# Reading the interface of a minibinder for S-adenosylhomocysteine hydrolase

The starting design is a 77-residue minibinder that rests several strands and its second helix against a bacterial S-adenosylhomocysteine hydrolase.

Starting binder: ETLLELARSGKVRTFTHRGYEFEYAAEENPQGLIGIGVWLKSDPKKRTITQIFKKSEVNKKKKILEEMANLAILYIQ

Target, possibly one domain of the protein: MKTSKVKQRILDYLSARPDENAFIRSEFNALSKSRSGVDKAIRALVAEGLLVRGGYGVLVRGKVGTLTGAVIPAVPVDQFSREVLQKLGVSYGPNSALRAYNDDRSTQIPVWLAYEIGGSRIVRKIYSGKRMVNYERRGKWVPMSR

Computed backbone of the complex, before any changes:
């Protein structure tokens, strides 16, 4: 394999962390002084299907889907979104609909992938296609564009 | 029954795809977006595939549900 030094450093970083599925772009800052060099290497890894984009500054390990042959995130967005929020230092919990369902105050099964983030100002865009993370701040839905 | 009507009722429906039984539901948020969830009937608490749509994007119910069920199958294993 003919791989740039920066691309190989990213591959080594990923290999050193086999239990992690999601990576924040800024984790790669120490691997090269060249931001454009890192971004070029990321584009190559995405083109190869080793990474998939999972949001703003979010990269996720890719896998080939057995039904379609398309590259998909190795773990679903509900799992990799929690890894991202943990890495960002965001305290997160069940949103209002999930709390109501768990507390038997509602019989409607919640359908949103959404987190209560308290007073946090961080609302990172995390997604896979049409599967997007949503946020509630102190019980109020945070508007987000797609 | 359309997905918009389902979002208004809050009811849970079933369908079979590739030999699996699924349930699904829809919900509108305060911004008018439609969330759709699809999950295995046998394990409704384990994992739901959720996707977010504009109201204009939910016209092809069968296609949407089958695509989401296919994705759920990929992540069961």
């Amino acid at each position: 394999m003919k791989t740039s030094k920066v691309k190989q450093r990213i591959l080594d970083y990923l290999s050193a962390r086999p239990d992690e599925n999601a990576f924040i772009r800024s984790e790669f800052n120490a691997l090269s002084k060249s931001r454009s060099g890192v971004d070029k290497a990321i584009r190559a890894l995405v083109a190869e299907g080793l990474l998939v984009r999972g949001g703003y500054g979010v990269l996720v390990r890719g896998k080939v889907g057995t039904l379609t042959g398309a590259v998909i995130p190795a773990v679903p967005v509900d799992q990799f979104s929690r890894e991202v929020l943990q890495k960002l230092g965001v305290s997160y919990g069940p949103n209002s609909a999930l709390r109501a369902y768990n507390d038997d105050r509602s019989t409607q099964i919640p359908v949103w992938l959404a987190y209560e983030i308290g007073g946090s100002r961080i609302v990172r865009k995390i997604y896979s296609g049409k599967r997007m993370v949503n946020y509630e701040r102190r019980g109020k839905w945070v508007p987000m564009s797609r | 029954e359309t997905l918009l009507e389902l979002a208004r009722s809050g009811k849970v429906r079933t369908f079979t795809h590739r030999g699996y039984e699924f349930e699904y539901a829809a919900e509108e948020n305060p911004q008018g977006l439609i969330g759709i969830g699809v999950w295995l009937k046998s394990d409704p608490k384990k994992r739901t595939i959720t996707q977010i749509f504009k109201k204009s994007e939910v016209n092809k119910k069968k296609k949407i549900l089958e695509e989401m069920a296919n994705l759920a199958i990929l992540y069961i294993q």

On the binder's helix, Asn70, Ile73 and Leu74 gather around target Leu67, while Tyr75 lies along the target stretch from Ile72 to Pro76. The binder's strands meet the target loop carrying Ile109, Val111 and Trp112, and binder Glu57 forms salt bridges with target Lys130 and Arg146.

All structures and outcomes here come from computed models of the complex, with nothing measured. Each round makes changes to the parent sequence, the best design so far, and is compared with it.

## Round 1

What follows from the changes E57D and I73P?

The modelled interface deteriorates sharply, and the parent stays. The variant cannot be placed reliably, so any explanation is an inference. Proline may distort the helix where Ile73 meets target Leu67, and the shorter aspartate may fall short of target Lys130 and Arg146.

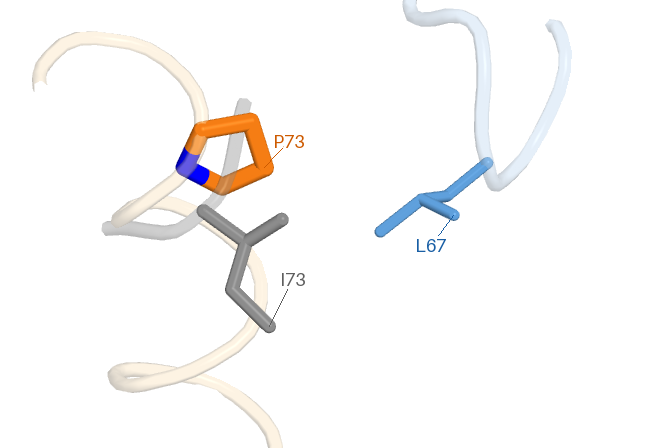
I73P near target Leu67, with the variant laid onto the parent's pose, the old side chain gray, the new one orange and the target blue. The close-ups each come from a single predicted structure, whose polar contacts are dashed; the text goes by what most predictions agree on, which may be fewer bonds.

## Round 2

How does the second helix take M68F and L74E?

The pair is predicted to strengthen binding greatly, and both changes enter the parent sequence. Glu74 keeps leucine's contacts with target Gly65, Leu67 and Ile72, and adds hydrogen bonds to target Thr66 and the backbone of Thr66 and Leu67. Its own backbone bonds to target Lys63. A carboxylate suits a loop offering backbone NH groups, which plausibly explains the gain. Position 68 has no lasting target contact before or after, though an indirect contribution is possible.

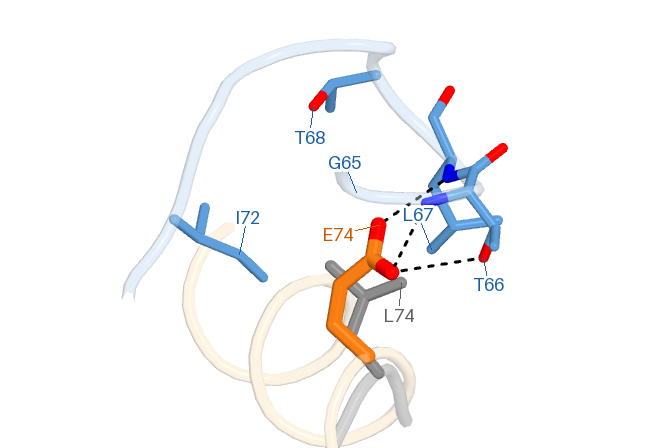
L74E beside the target's Gly65 to Thr68 and Ile72.

## Round 3

What do A26Y and I52V do in the binder's strands?

They are predicted to weaken binding and are dropped. Tyr26 only grazes the target, lacking alanine's backbone hydrogen bond to target Gln108. Val52 still meets target Trp112 and Trp141 and adds Asn134, but binder Gln51 loses target Lys130. The bulky tyrosine may unsettle the strands, although neither change is tested alone.

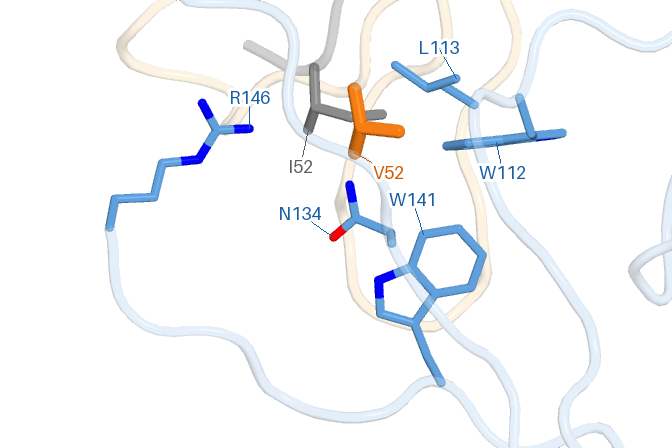
I52V among target Trp112, Leu113, Asn134, Trp141 and Arg146.

## Round 4

What happens when neighbouring helix positions receive E74S and Y75R?

Predicted binding weakens greatly, so the parent stands. No dependable arrangement of the complex emerges. Serine is probably too short to reproduce glutamate's bonds to target Thr66 and Leu67, and arginine puts a flexible, charged chain where a ring lay against target Ile72, Val75 and Pro76.

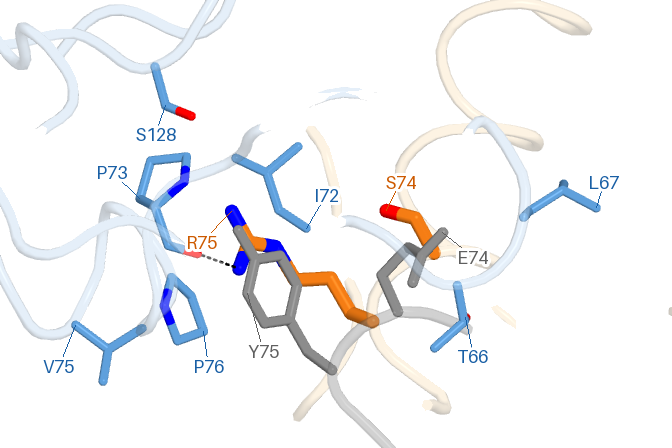
Y75R and E74S with target residues including Thr66, Leu67, Ile72 and Pro76.

## Round 5

How does the design fare with Q51W and Y75L?

The modelled interface holds about level, and the parent is retained. Leu75 touches only target Pro76, giving up tyrosine's broad contact and its hydrogen bond to the backbone of target Pro73. On the fourth strand, Trp51 keeps target Lys130 but loses Arg131. New hydrogen bonds between binder Glu27 and target Trp112 may compensate. Tyrosine is evidently replaceable in this combination.

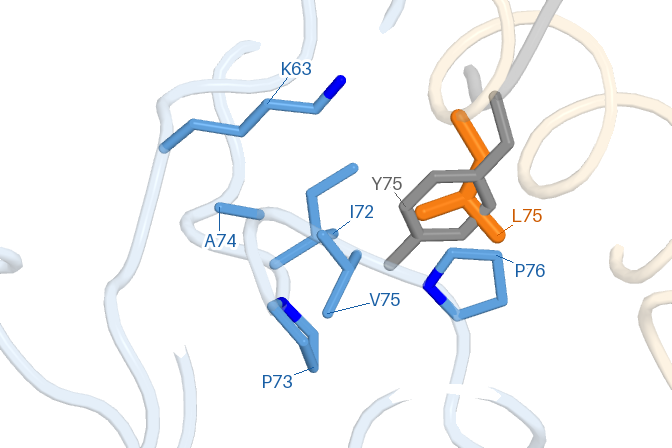
Y75L against the target's Lys63 and Ile72 to Pro76.

## Round 6

What is the effect of the strand changes A25G and I34M?

Predicted binding is essentially unchanged, and neither is kept. Before and after, position 25 only brushes target Val111 and position 34 only brushes target Trp112. Both seem too peripheral for these substitutions to matter.

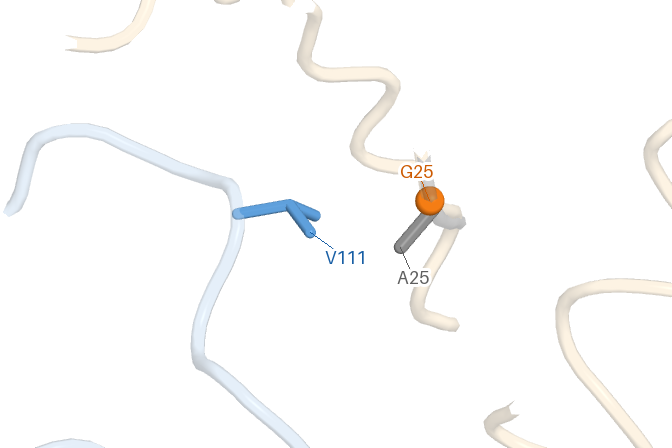
A25G next to target Val111.

## Round 7

Suppose two helix side chains are shortened, by I73A and E74D: what results?

The modelled interface is about as good as before, and the parent remains. Ala73 still reaches target Leu67. Asp74 hydrogen-bonds to the backbone of target Thr66, Leu67 and Thr68, and to the Thr68 side chain. This suggests that the loop accepts a carboxylate at either length.

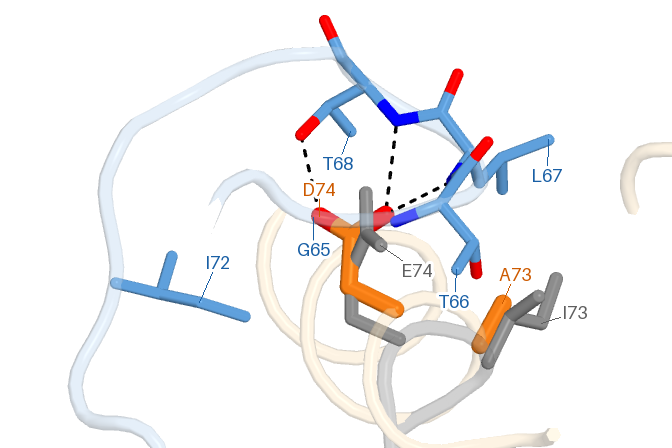
E74D and I73A beside the target's Gly65 to Thr68 and Ile72.

## Round 8

Where do Q31V and T50S take the design?

The modelled interface improves, and this variant becomes the parent sequence. In a binder loop, Val31 leans on target Trp141 without glutamine's hydrogen bond. On the fourth strand, Ser50 touches target Val111, giving up threonine's bond to that residue's backbone and its contact with target Leu113. Binder Lys46 also gains target Ile109. A nonpolar neighbour may suit the tryptophan ring, but the contacts do not clearly explain the gain.

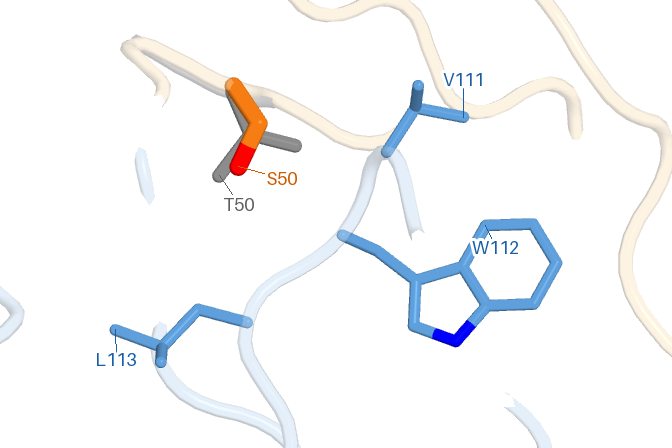
T50S alongside target Val111, Trp112 and Leu113.

## Round 9

What comes of combining A26I with E74N?

A large loss of binding is predicted, and the pair is discarded. Asn74 still hydrogen-bonds to target Thr66 but loses both its bond and its contact with target Leu67. A neutral amide may hold this loop less well than a carboxylate. Yet Ile26, like Tyr26 earlier, loses the backbone bond to target Gln108, so either change could be responsible.

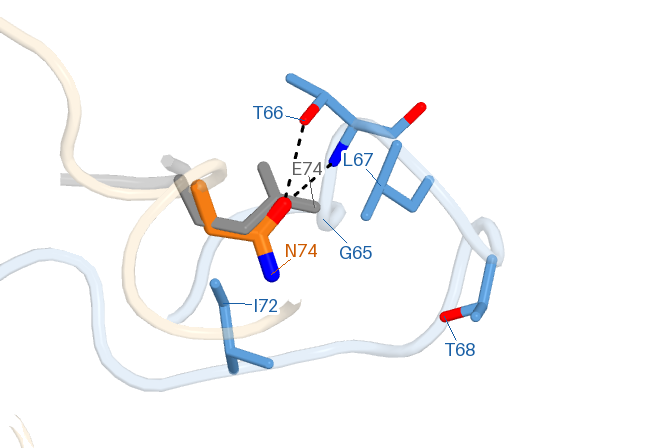
E74N with the target's Gly65 to Thr68 and Ile72.

## Round 10

How do the strands respond to E27G and S50P?

The modelled interface deteriorates, leaving the parent in place. Glu27 rests against target Gln108 and Trp112, which glycine hardly reaches. Pro50 contacts target Val111 and Trp112, while binder Lys46 loses target Ile109. Glycine and proline both tend to destabilize strands, which may add to the cost.

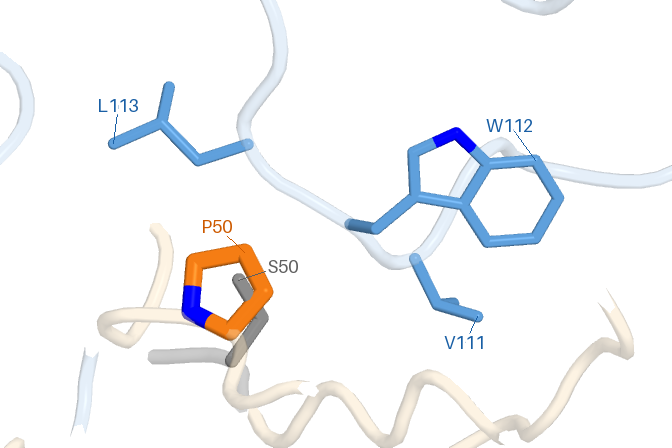
S50P near target Val111, Trp112 and Leu113.

## Round 11

And if S50P is paired with E27Q instead?

This is predicted to weaken binding greatly, and it is not carried forward. Gln27 gains hydrogen bonds to the backbone of target Ile109 and Val111 but leaves Gln108 and Trp112. Pro50 now only skims the target, and binder Ile52 loses target Trp141. With proline present, glutamine thus fares worse than glycine despite its new bonds, perhaps because they draw the strands into a poorer fit.

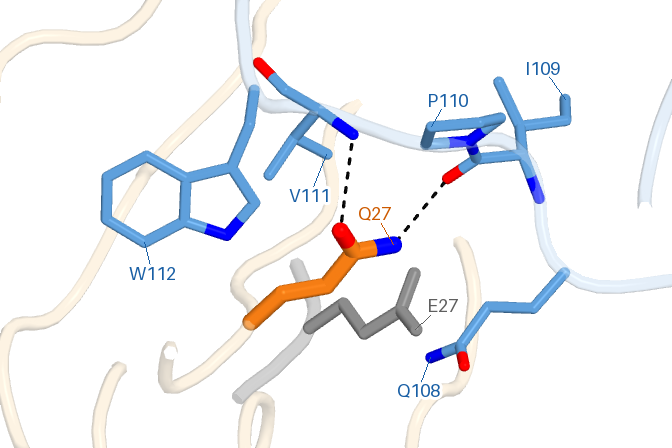
E27Q along the target loop from Gln108 to Trp112.

## Round 12

What do W39F and I73S bring?

Expected binding weakens, and the parent is kept. Phe39, on the third strand, preserves the contact with target Ile109, whereas Ser73 scarcely meets target Leu67. Since alanine keeps that contact in round 7, serine's polarity or lower helix preference may matter more than its size. The smaller ring at 39 could also contribute.

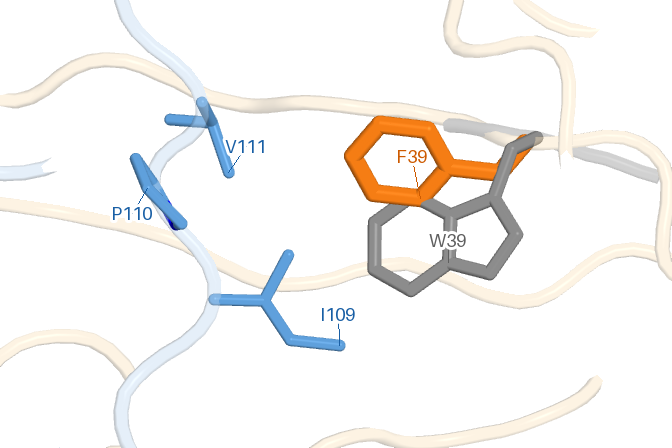
W39F beside target Ile109, Pro110 and Val111.

## Round 13

How does E74D behave in the company of I49S?

The modelled interface shows no real change, so the parent continues. Asp74 again bonds to the target backbone from Thr66 to Thr68, supporting the idea that either acid serves. Where Ile49 only grazes target Arg131, Ser49 bonds to it through its own backbone, though binder Ser50 loses target Val111.

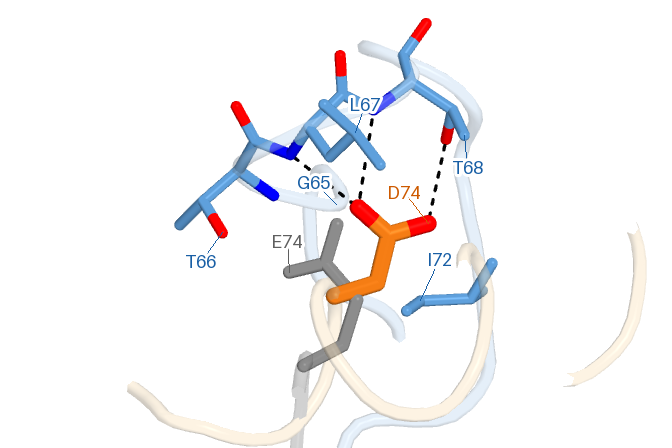
E74D facing the target's Gly65 to Thr68 and Ile72.

## Round 14

What is the outcome of A25L with Y75R?

The modelled interface deteriorates severely, and both changes are set aside. As in round 4, the binder finds no trustworthy placement. Arg75 is the shared suspect, perhaps ill suited to a largely nonpolar patch bordered by target Lys63. It is never tried alone, however, and Leu25 might crowd target Gln108 and Val111.

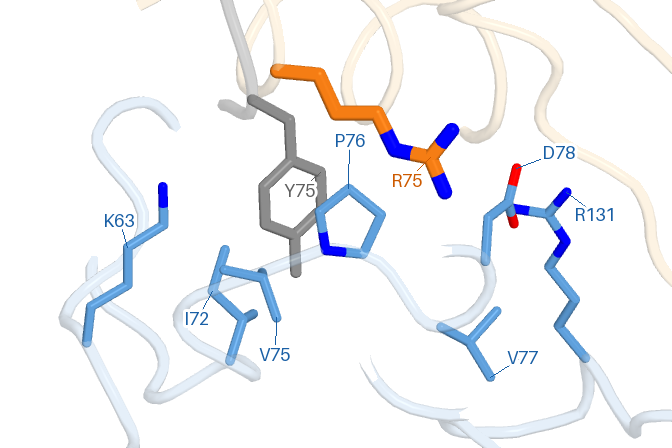
Y75R with target residues including Lys63, Ile72, Val75 and Pro76.

## Round 15

What happens with two phenylalanines, Q51F and E74F?

They are predicted to weaken binding, and the parent stays. Phe74 lies against the target's Lys63 to Gly65 and Ile72, but its ring cannot supply glutamate's hydrogen bonds. Phe51 keeps target Lys130 and trades Arg131 for Trp112. The whole binder shifts and its Ile52 loses target Trp112, so the cost may be spread across the interface.

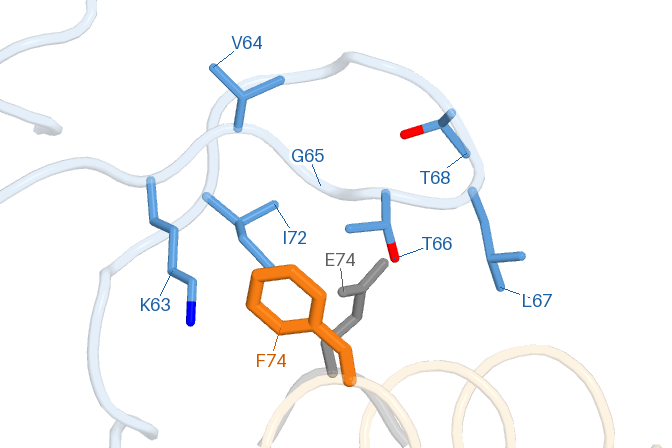
E74F beside the target's Lys63 to Thr68 and Ile72.

## Round 16

How do S50T and L71E affect the complex?

The modelled interface deteriorates, and neither change is adopted. Thr50 touches target Val111, as serine does. On the helix, Glu71 gains a salt bridge with target Arg131 but loses leucine's contact with target Ile72. The charge pair may not repay the lost nonpolar contact, though undoing T50S could also matter.

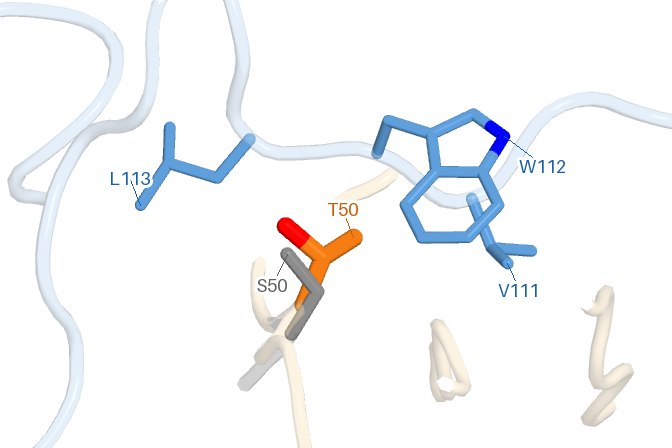
S50T next to target Val111, Trp112 and Leu113.

## What the target wants from a binder

The best design is the parent from round 8, carrying Q31V, T50S, M68F and L74E. Its interface is modelled with confidence and is predicted to bind far better than the start.

Final binder: ETLLELARSGKVRTFTHRGYEFEYAAEENPVGLIGIGVWLKSDPKKRTISQIFKKSEVNKKKKILEEFANLAIEYIQ

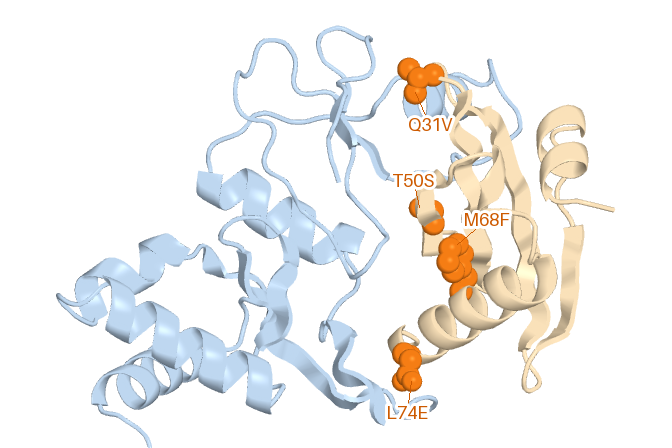
The final complex, with the target pale blue, the binder pale orange and side chains that differ from the start as orange spheres.

On the binder's helix, the predictions favor a carboxylate at 74, glutamate or aspartate, to hydrogen-bond with the target backbone around Thr66 and Leu67. Around it they favor largely nonpolar side chains: leucine at 71 against target Ile72, isoleucine or alanine at 73 against target Leu67, and tyrosine at 75 against target Pro76, with leucine tolerated there in one pairing.

Across the strands and loops, they favor a small Ala26 near target Gln108, Glu27 and Ile52 against target Trp112, Trp39 against target Ile109, and the combination of Val31 and Ser50 against target Trp141 and Val111.

They disfavor variants with proline at 50 or 73, arginine at 75, bulk at 26, glutamate at 71 or an uncharged residue at 74. Because the changes come in pairs, each of these single-position preferences remains an inference.